Tuning an antibody Fv against ribonuclease VapC

The surface covered by this antibody is a mostly helical patch on the bacterial ribonuclease VapC. One helix presents a run of charged and polar side chains. Beside it lie a hydrophobic cluster of leucine and phenylalanines and a short glycine-proline loop.

Target sequence: MNYLLDTNACIALINGKPISVRHRFQKAIEAGAQVNASTVAVFELWYGVEKSEQKEANTNRLQTFLAGPITLISFEEEDAKTAGAIRAVLEKAGRPIGAYDLLLAGQAVRHNVTLVTANSKEFSRVKRLVWEDWAKS

Starting Fv: VH: EVQLVESGGGLVQPGGSLRLSCAASGFTLQNYMISWVRQAPGKGLEWVSVIDQFGDTYYADSVKGRFTISRHNSKNTLYLQMNSLRAEDTAVYYCARLKRGFNVWGQGTTVTVSS VL: DIVMTQSPSFLSASVGDRVTITCRASQGIDDDLAWYQQKPGKAPKLLIYAASKLKSGVPSRFSGSGSGTEFTLTISSLQPEDFATYYCQQSLALDKLTFGQGTKLEIK

Computed backbone of the complex, before any changes:
């Protein structure tokens, strides 16, 4: 089972809060799963560093995370096609989600991987999306 | 191929300091949880400290505040800085990689704390 | 802290015997348990992880079972090279790993 982390799941891993997210990460790595992060999420993570009051400390944390056993994946044309379809469905339902979360959902569906997210309210409406909440032990 | 090698053990007086090193080869230390585990003469294994893939560190209560685990990623080397040493810190110190259990161990380095 | 208690502390047996070592956790640890073998003057060697999964290269006479709070290591037919000390270790609490006190297996 391979995974794609949403931005908040990345933040939870970086901060170690809640600890259940790190426990699930360790179990995934030990099972031989590939744990992916999108360059879209990396963009959001660097934005968060740049706007933070502890920029140097947060740079070190993010660089440590990126140097770890995370596989970076690029956002590609087929991901964009899938994300566009998801956006249309969610907008028709009157429940738009953040643009970058949408791009991540598109990647997860296109790559047939499990999205790691705590945002079950919005992602449960994406029919082809498989997701897990690692914050719930 | 996959190997851990400890060094830096020796004889030290109570209250003294010592730094242990653990050099890794055949894998990248930062990709795993890496731990120090010690064994006093004639005694069982005691977990001492761990550093995880995210740079967070954790310690056994018996060493908290006195020992500091760290990792130098470009040297692929783990360290244990031991301060305020006590006689009960006398042990063989191992470093070990956590991957489906502690699946790689070094051969250990001996620390003796004695007047 | 999750306390790991092994029994027996000492076991005397003959080549060919079936031996069983138990490990009890002070709280549930699912299957996050490993077994190690240690010979005098040597580093520990992993035998079993995830309670029952045999590490590659470990002889099939070794087996592990259990979940939750009670775990066993079994050696189905003891060999001369199996005389050693055995430890269990939990990894549910990744910030405070703990070992059992050990079981010394001696030749009768």
């Amino acid at each position: 089972m391979n995974y794609l982390l949403d931005t908040n799941a990345c933040i939870a891993l970086i901060n170690g809060k809640p600890i259940s997210v790190r426990h699930r990460f360790q179990k995934a790595i030990e099972a031989g799963a590939q744990v992916n992060a999108s360059t879209v999420a990396v963009f959001e993570l660097w934005y968060g560093v740049e706007k933070s009051e502890q920029k140097e400390a947060n740079t070190n944390r993010l660089q440590t995370f990126l140097a770890g056993p995370i596989t970076l994946i690029s956002f590609e044309e087929e991901d964009a096609k899938t994300a566009g379809a998801i956006r249309a469905v969610l907008e028709k339902a009157g429940r738009p989600i953040g643009a970058y979360d949408l791009l991540l959902a598109g990647q997860a569906v296109r790559h047939n991987v499990t999205l790691v997210t705590a945002n079950s309210k919005e992602f449960s409406r994406v029919k082809r999306l498989v997701w897990e909440d690692w914050a719930k032990s | 191929e996959v190997q851990l090698v400890e060094s830096g053990g020796g004889l030290v007086q109570p209250g003294g300091s010592l730094r242990l090193s653990c050099a890794a080869s055949g894998f990248t230390l930062q990709n795993y949880m890496i731990s120090w585990v010690r064994q006093a003469p004639g005694k069982g294994l005691e977990w001492v400290s761990v550093i995880d893939q995210f740079g967070d560190t954790y310690y056994a209560d018996s060493v908290k505040g006195r020992f500091t685990i760290s990792r130098h990623n470009s040297k692929n080397t783990l360290y244990l800085q031991m301060n305020s040493l006590r006689a009960e810190d006398t042990a063989v110190y191992y470093c070990a990689r956590l991957k489906r259990g502690f699946n790689v161990w070094g051969q250990g380095t001996t620390v003796t704390v004695s007047s | 802290d999750i306390v790991m208690t092994q029994s027996p502390s000492f076991l005397s047996a003959s080549v060919g015997d079936r031996v069983t070592i138990t490990c009890r956790a002070s709280q549930g640890i699912d299957d996050d348990l490993a077994w190690y073998q240690q010979k005098p003057g040597k580093a520990p060697k992993l035998l079993i992880y995830a309670a029952s999964k045999l590490k590659s290269g470990v002889p099939s006479r070794f087996s592990g079972s259990g979940s939750g709070t009670e775990f066993t290591l079994t050696i189905s037919s003891l060999q001369p090279e199996d005389f050693a000390t055995y430890y269990c270790q939990q990894s549910l609490a990744l910030d405070k790993l703990t070992f059992g006190q050990g079981t010394k297996l001696e030749i009768k």

All structures here were computed, and every effect on binding reflects a prediction model's assessment of the interface, not a measurement. Antibody residues carry H: for the heavy chain or L: for the light chain, and target residues have no prefix. Numbering is sequential along each chain and follows no antibody scheme.

In the starting model, CDR-H2 surrounded Arg22, with salt bridges from H:Asp52 and H:Asp56 and with H:Phe54 in the adjoining hydrophobic cluster. The light chain met His23, Gln26 and Lys27, while CDR-H3 reached Glu30. Each mutant was built on and compared with the reference, meaning the best design up to that point.

1. H:D52N and H:D56E, made together in CDR-H2, came out behind the starting Fv in the prediction. The aspartates had paired with Arg22; asparagine removed the charge at one position, and glutamate lengthened the side chain at the other. Poorer pairing with the arginine is a plausible cause, but the mutant could not be placed reliably on the target, and the pair did not reveal which change was responsible.

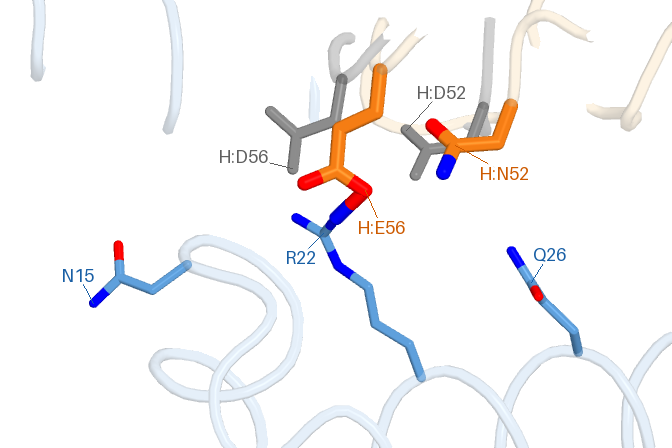
H:D52N and H:D56E near Asn15, Arg22 and Gln26, with old side chains in gray, new ones in orange and target residues in blue. The close-ups each come from a single predicted structure, whose polar contacts are dashed; a bond that most other predictions lack is treated as absent in the text.

2. L:D32N, in CDR-L1, was predicted to be harmful. L:Asp32 had formed a hydrogen bond to His23 and a salt bridge with Lys27. Asparagine has nearly the same shape but no charge, which suggests that attraction to the lysine mattered. The modelled complex was too uncertain to show what the amide did instead.

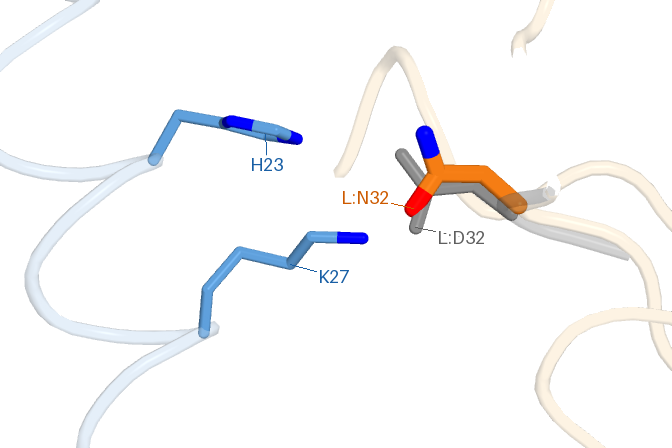
L:D32N beside His23 and Lys27, with the mutant superimposed on the reference pose.

3. With H:N31L in CDR-H1, predicted affinity was higher. The asparagine had only grazed Ala67, Gly68 and Pro69, whereas leucine settled against Gly68 and Pro69. A proline ring and the exposed backbone of a glycine offer a surface that a nonpolar side chain can cover, which probably explains the gain. This mutant became the reference.

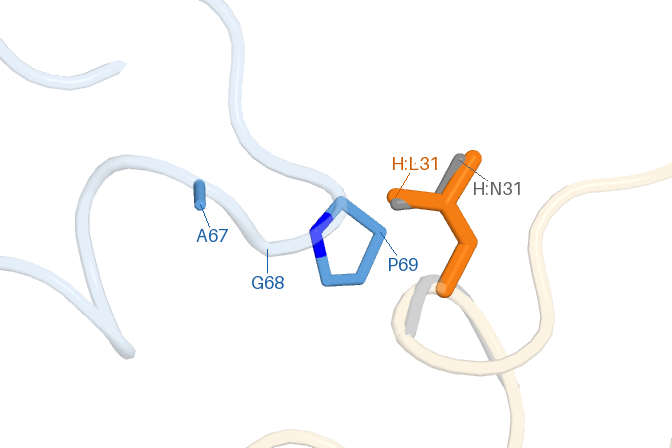
H:N31L next to Ala67, Gly68 and Pro69.

4. H:Y58T, in CDR-H2, was predicted to be neutral. The tyrosine had made only glancing contact with Arg22, and the shorter threonine had no consistent partner on the target. The ring apparently contributed little in this reference. The change was not kept.

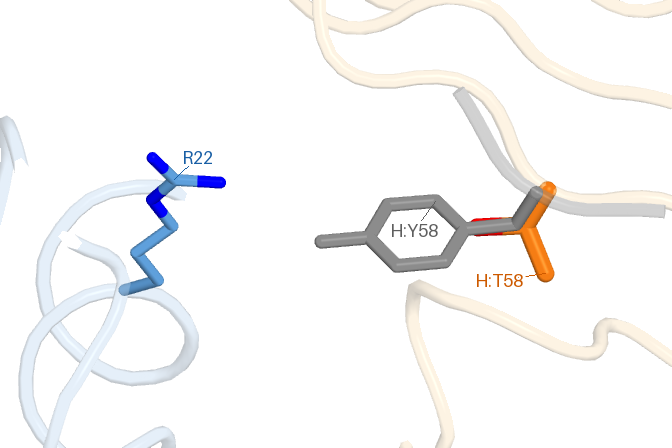
H:Y58T and the target's Arg22.

5. The CDR-L1 change L:D31G gave a poorer predicted binder. It removed a salt bridge with Lys27, and glycine offered no lasting contact in return. The lysine seemed to prefer having L:Asp31 as well as L:Asp32 nearby, although a more flexible loop could also have contributed.

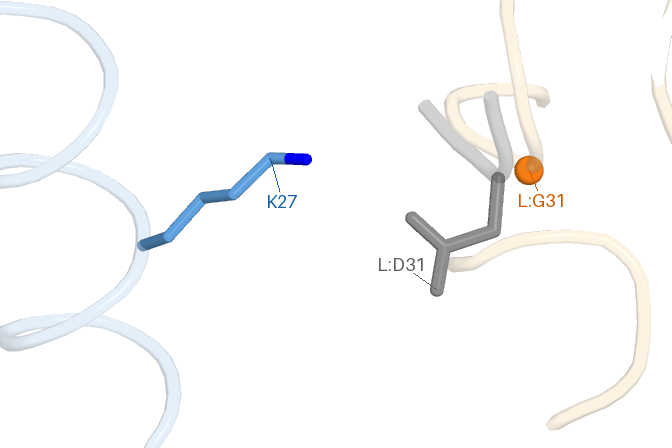
L:D31G and the target's Lys27.

6. H:F54Y, in CDR-H2, was predicted to be strongly deleterious. The phenylalanine had nestled among Leu13, Arg22, Phe25 and Phe65, and with tyrosine no dependable binding arrangement emerged. Tyrosine adds only a hydroxyl, but in a snug, largely nonpolar site that group needs both room and a hydrogen-bond partner. It may have found neither.

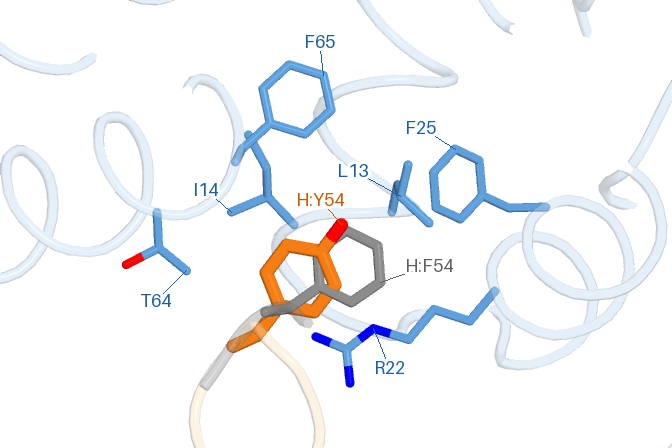
H:F54Y among Leu13, Ile14, Arg22, Phe25, Thr64 and Phe65.

7. H:R100G, in CDR-H3, came out far ahead in the prediction. The arginine had rested on Glu30 and hydrogen-bonded to the backbone of Glu30 and Ala31, while glycine merely brushed Glu30. Elsewhere, however, H:Tyr32 now lay against Ile29 and L:Tyr49 against Glu30. One reading is that the long arginine, despite its own contacts, had kept neighbouring residues from closing onto the helix. The mutant became the new reference.

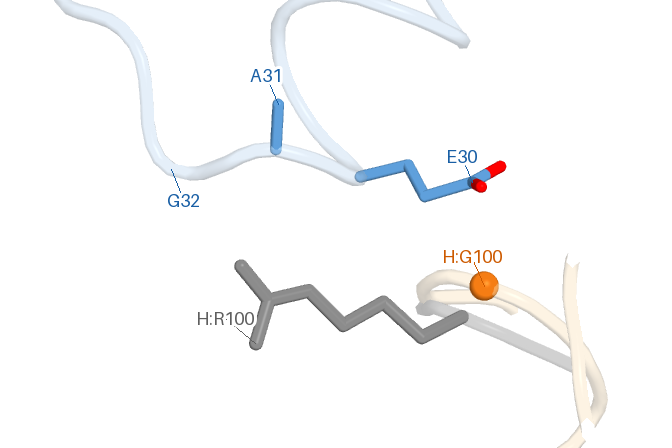
H:R100G near Glu30, Ala31 and Gly32.

8. Predicted affinity was lower for L:Y49H, a framework change. Histidine stayed against Glu30, as tyrosine had, and even added a hydrogen bond to it, but the contact between H:Tyr32 and Ile29 disappeared. The larger ring may have supported a better overall fit. A surface hydrogen bond competes with water and need not repay lost packing.

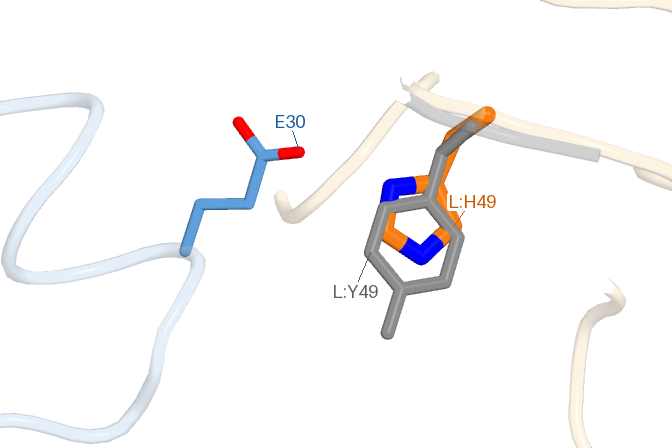
L:Y49H and the target's Glu30.

9. Combining H:Y32N in CDR-H1 with L:L94A in CDR-L3 was predicted to be harmful. H:Tyr32 had covered Ile29, and L:Leu94 had lain across His23 and Gln26; neither smaller replacement kept a stable contact. A hydrogen bond from H:Gln30 to the Thr64 backbone also went. Reduced packing along the helix was the likely cost, though it could not be divided between the changes.

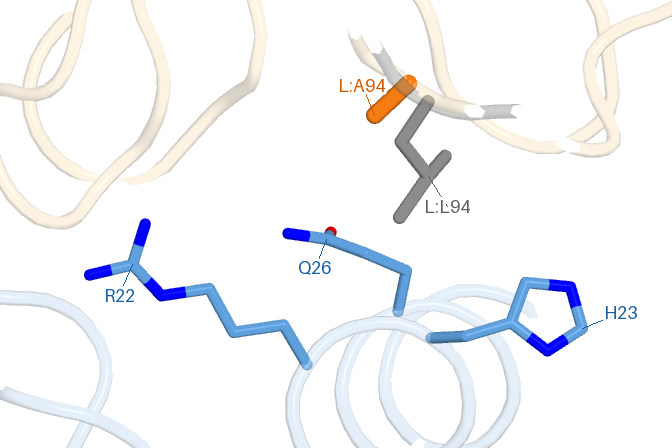
L:L94A near Arg22, His23 and Gln26.

10. H:L29I in CDR-H1, together with H:K99H in CDR-H3, produced a better predicted binder. H:Lys99 had scarcely reached Ile29, whereas histidine sat against Ile29 and Glu30. Neither H:Leu29 nor H:Ile29 engaged the target consistently. Hydrogen bonds appeared from H:Tyr58 to Arg22 and from the H:Gly100 backbone to Glu30, while the contacts of H:Gln30 with Thr64, H:Tyr32 with Ile29 and L:Tyr49 with Glu30 were lost. The histidine's packing is the more visible explanation, but the isoleucine could have acted through loop shape, and neither was tested alone. Both were carried into the reference.

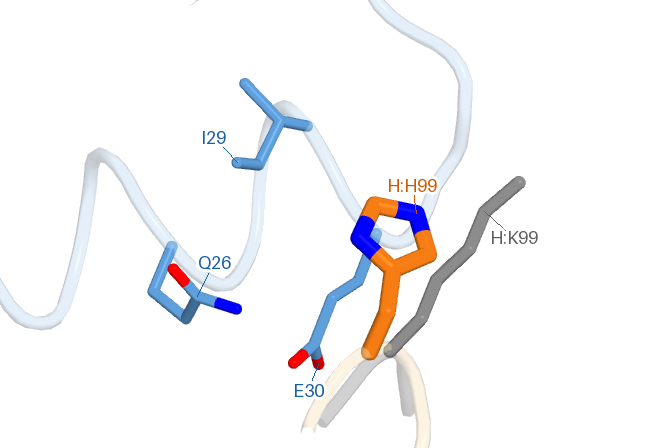
H:K99H beside Gln26, Ile29 and Glu30.

11. L:L92W, in CDR-L3, came out about level with the reference in the prediction. Leucine had leaned on His23, and tryptophan, for all its size, only skimmed it. The extra aromatic surface apparently found nothing useful to cover, and the reference stayed as it was.

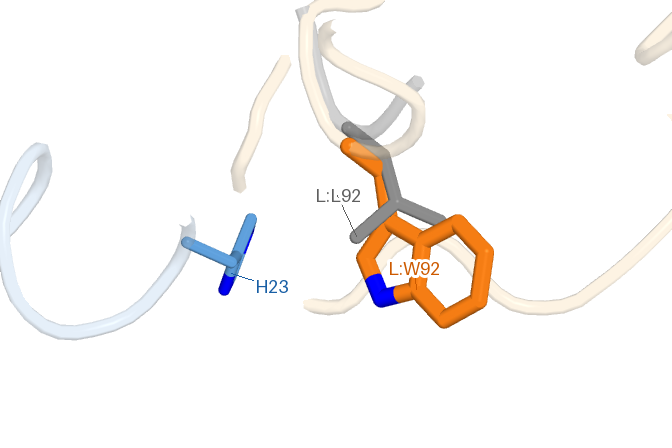
L:L92W and the target's His23.

12. L:L92A, at the same position, was predicted to be harmless. Alanine also kept only a marginal contact with His23. With small, medium and large side chains faring alike, the leucine's packing seemed to add little. L:Leu92 was retained.

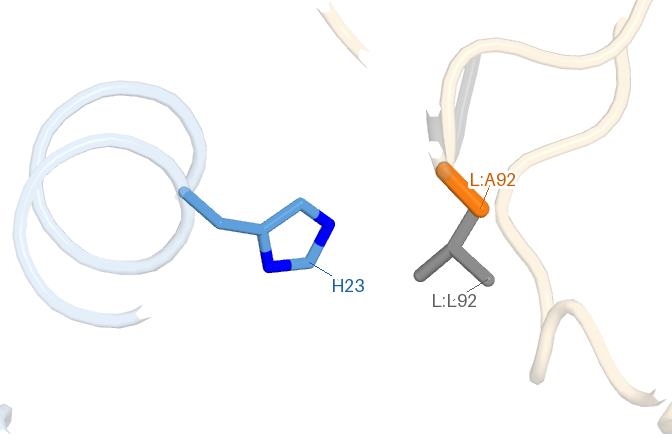
L:L92A and the target's His23.

13. H:H99F, in CDR-H3, left predicted affinity essentially unchanged. Phenylalanine covered Ile29 and Glu30 just as histidine had. This suggests that a flat ring served here whether or not it carried polar nitrogens. The reference kept histidine.

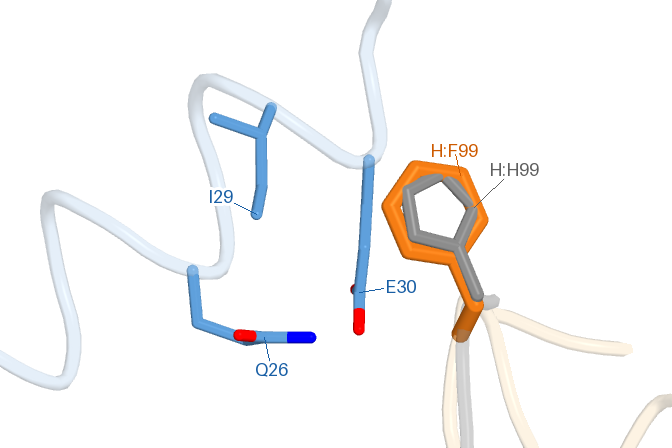
H:H99F beside Gln26, Ile29 and Glu30.

14. H:L31I in CDR-H1 plus H:F54N in CDR-H2 made a much poorer predicted binder. H:Leu31 had covered Gly68 and Pro69, and H:Phe54 had occupied the hydrophobic cluster; the mutant's placement was too uncertain to assign new contacts. A small polar amide is a poor substitute for a phenyl ring, and mutant 6 had already shown that position to be sensitive. Still, the beta-branched isoleucine may have shared in the loss.

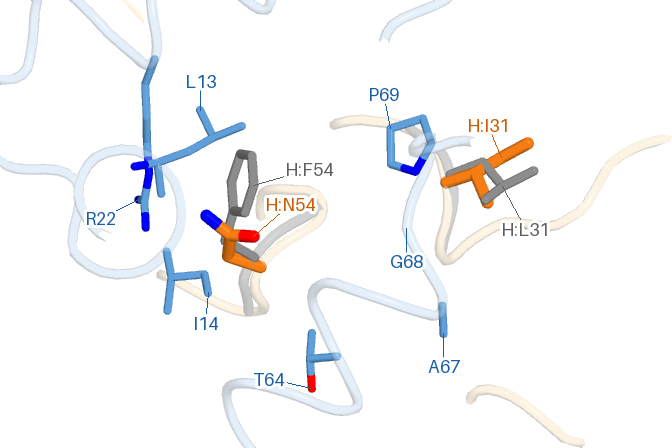
H:L31I and H:F54N superimposed on the reference pose, with Leu13, Arg22, Gly68 and Pro69 among the target residues drawn.

15. H:D56S, in CDR-H2, was predicted to be neutral. In this reference the aspartate formed salt bridges with Arg22 and Arg61, whereas serine lightly touched Ile14, Asn15 and Gly16. Arg22 lost its contacts with H:Phe54 and H:Tyr58 but gained packing from H:Met33 and H:Asp52, and H:Gln30 regained its hydrogen bond to the Thr64 backbone. That rearrangement may have offset the missing charge. The change was not adopted.

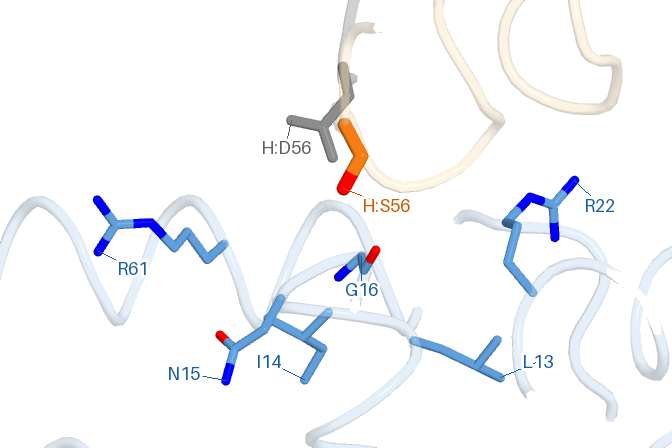
H:D56S near Leu13, Ile14, Asn15, Gly16, Arg22 and Arg61.

16. H:D56S paired with the CDR-L1 change L:D32N came out behind in the prediction. Serine again gave up the salt bridges for faint contacts, and Arg22 again traded H:Phe54 and H:Tyr58 for packing with H:Asp52. H:Gln30 bonded to the Thr64 backbone and rested on Ala67. L:Asn32 hydrogen-bonded to His23 and Lys27 but could not form the aspartate's salt bridge. Because H:D56S alone had been neutral and L:D32N had been harmful in mutant 2, the lost light-chain charge was the likelier cause.

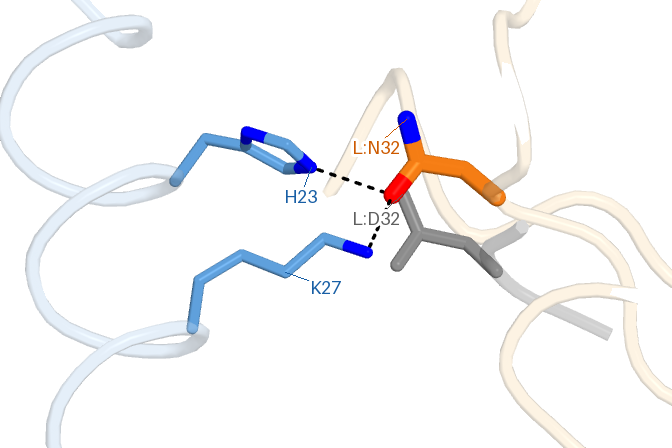
L:D32N beside His23 and Lys27.

The best design overall was mutant 10, which carried H:L29I, H:N31L, H:K99H and H:R100G with the original light chain. It was a far better predicted binder than the starting Fv, and its interface was modelled with confidence.

Final Fv: VH: EVQLVESGGGLVQPGGSLRLSCAASGFTIQLYMISWVRQAPGKGLEWVSVIDQFGDTYYADSVKGRFTISRHNSKNTLYLQMNSLRAEDTAVYYCARLHGGFNVWGQGTTVTVSS VL: DIVMTQSPSFLSASVGDRVTITCRASQGIDDDLAWYQQKPGKAPKLLIYAASKLKSGVPSRFSGSGSGTEFTLTISSLQPEDFATYYCQQSLALDKLTFGQGTKLEIK

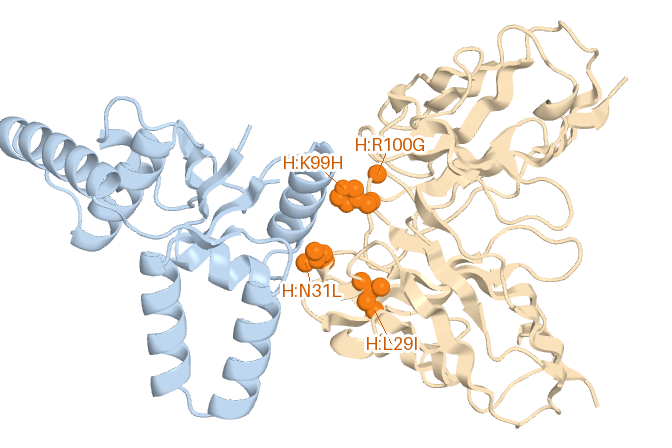
The whole final complex, with VapC in pale blue, the Fv in pale orange and side chains that differ from the start as orange spheres.

Against this surface, the predictions favored phenylalanine at H:54, set among Leu13, Arg22, Phe25 and Phe65, and negative charge at L:31 and L:32 facing Lys27. They also favored leucine at H:31 over the Gly68-Pro69 loop, and glycine in place of arginine at H:100 beside Glu30. At H:99, histidine and phenylalanine covered Ile29 and Glu30 about equally well, although the gain from introducing a ring was never separated from H:L29I.

H:Asp52 against Arg22 and L:Leu94 against His23 and Gln26 looked worth keeping, but were altered only in double mutants. H:Gln53 and H:Met33 contacted Gln26 in the final model and were never varied. There was more freedom at L:92, at H:56 for serine and, in an earlier reference, at H:58 for threonine.

The predictions argued against polar groups at H:54, even one hydroxyl, against neutralizing the acids beside Lys27, and against swapping L:Tyr49 for histidine. They also cautioned against judging a side chain by its hydrogen bonds alone: around Glu30, the fit of the surrounding residues appeared to matter more.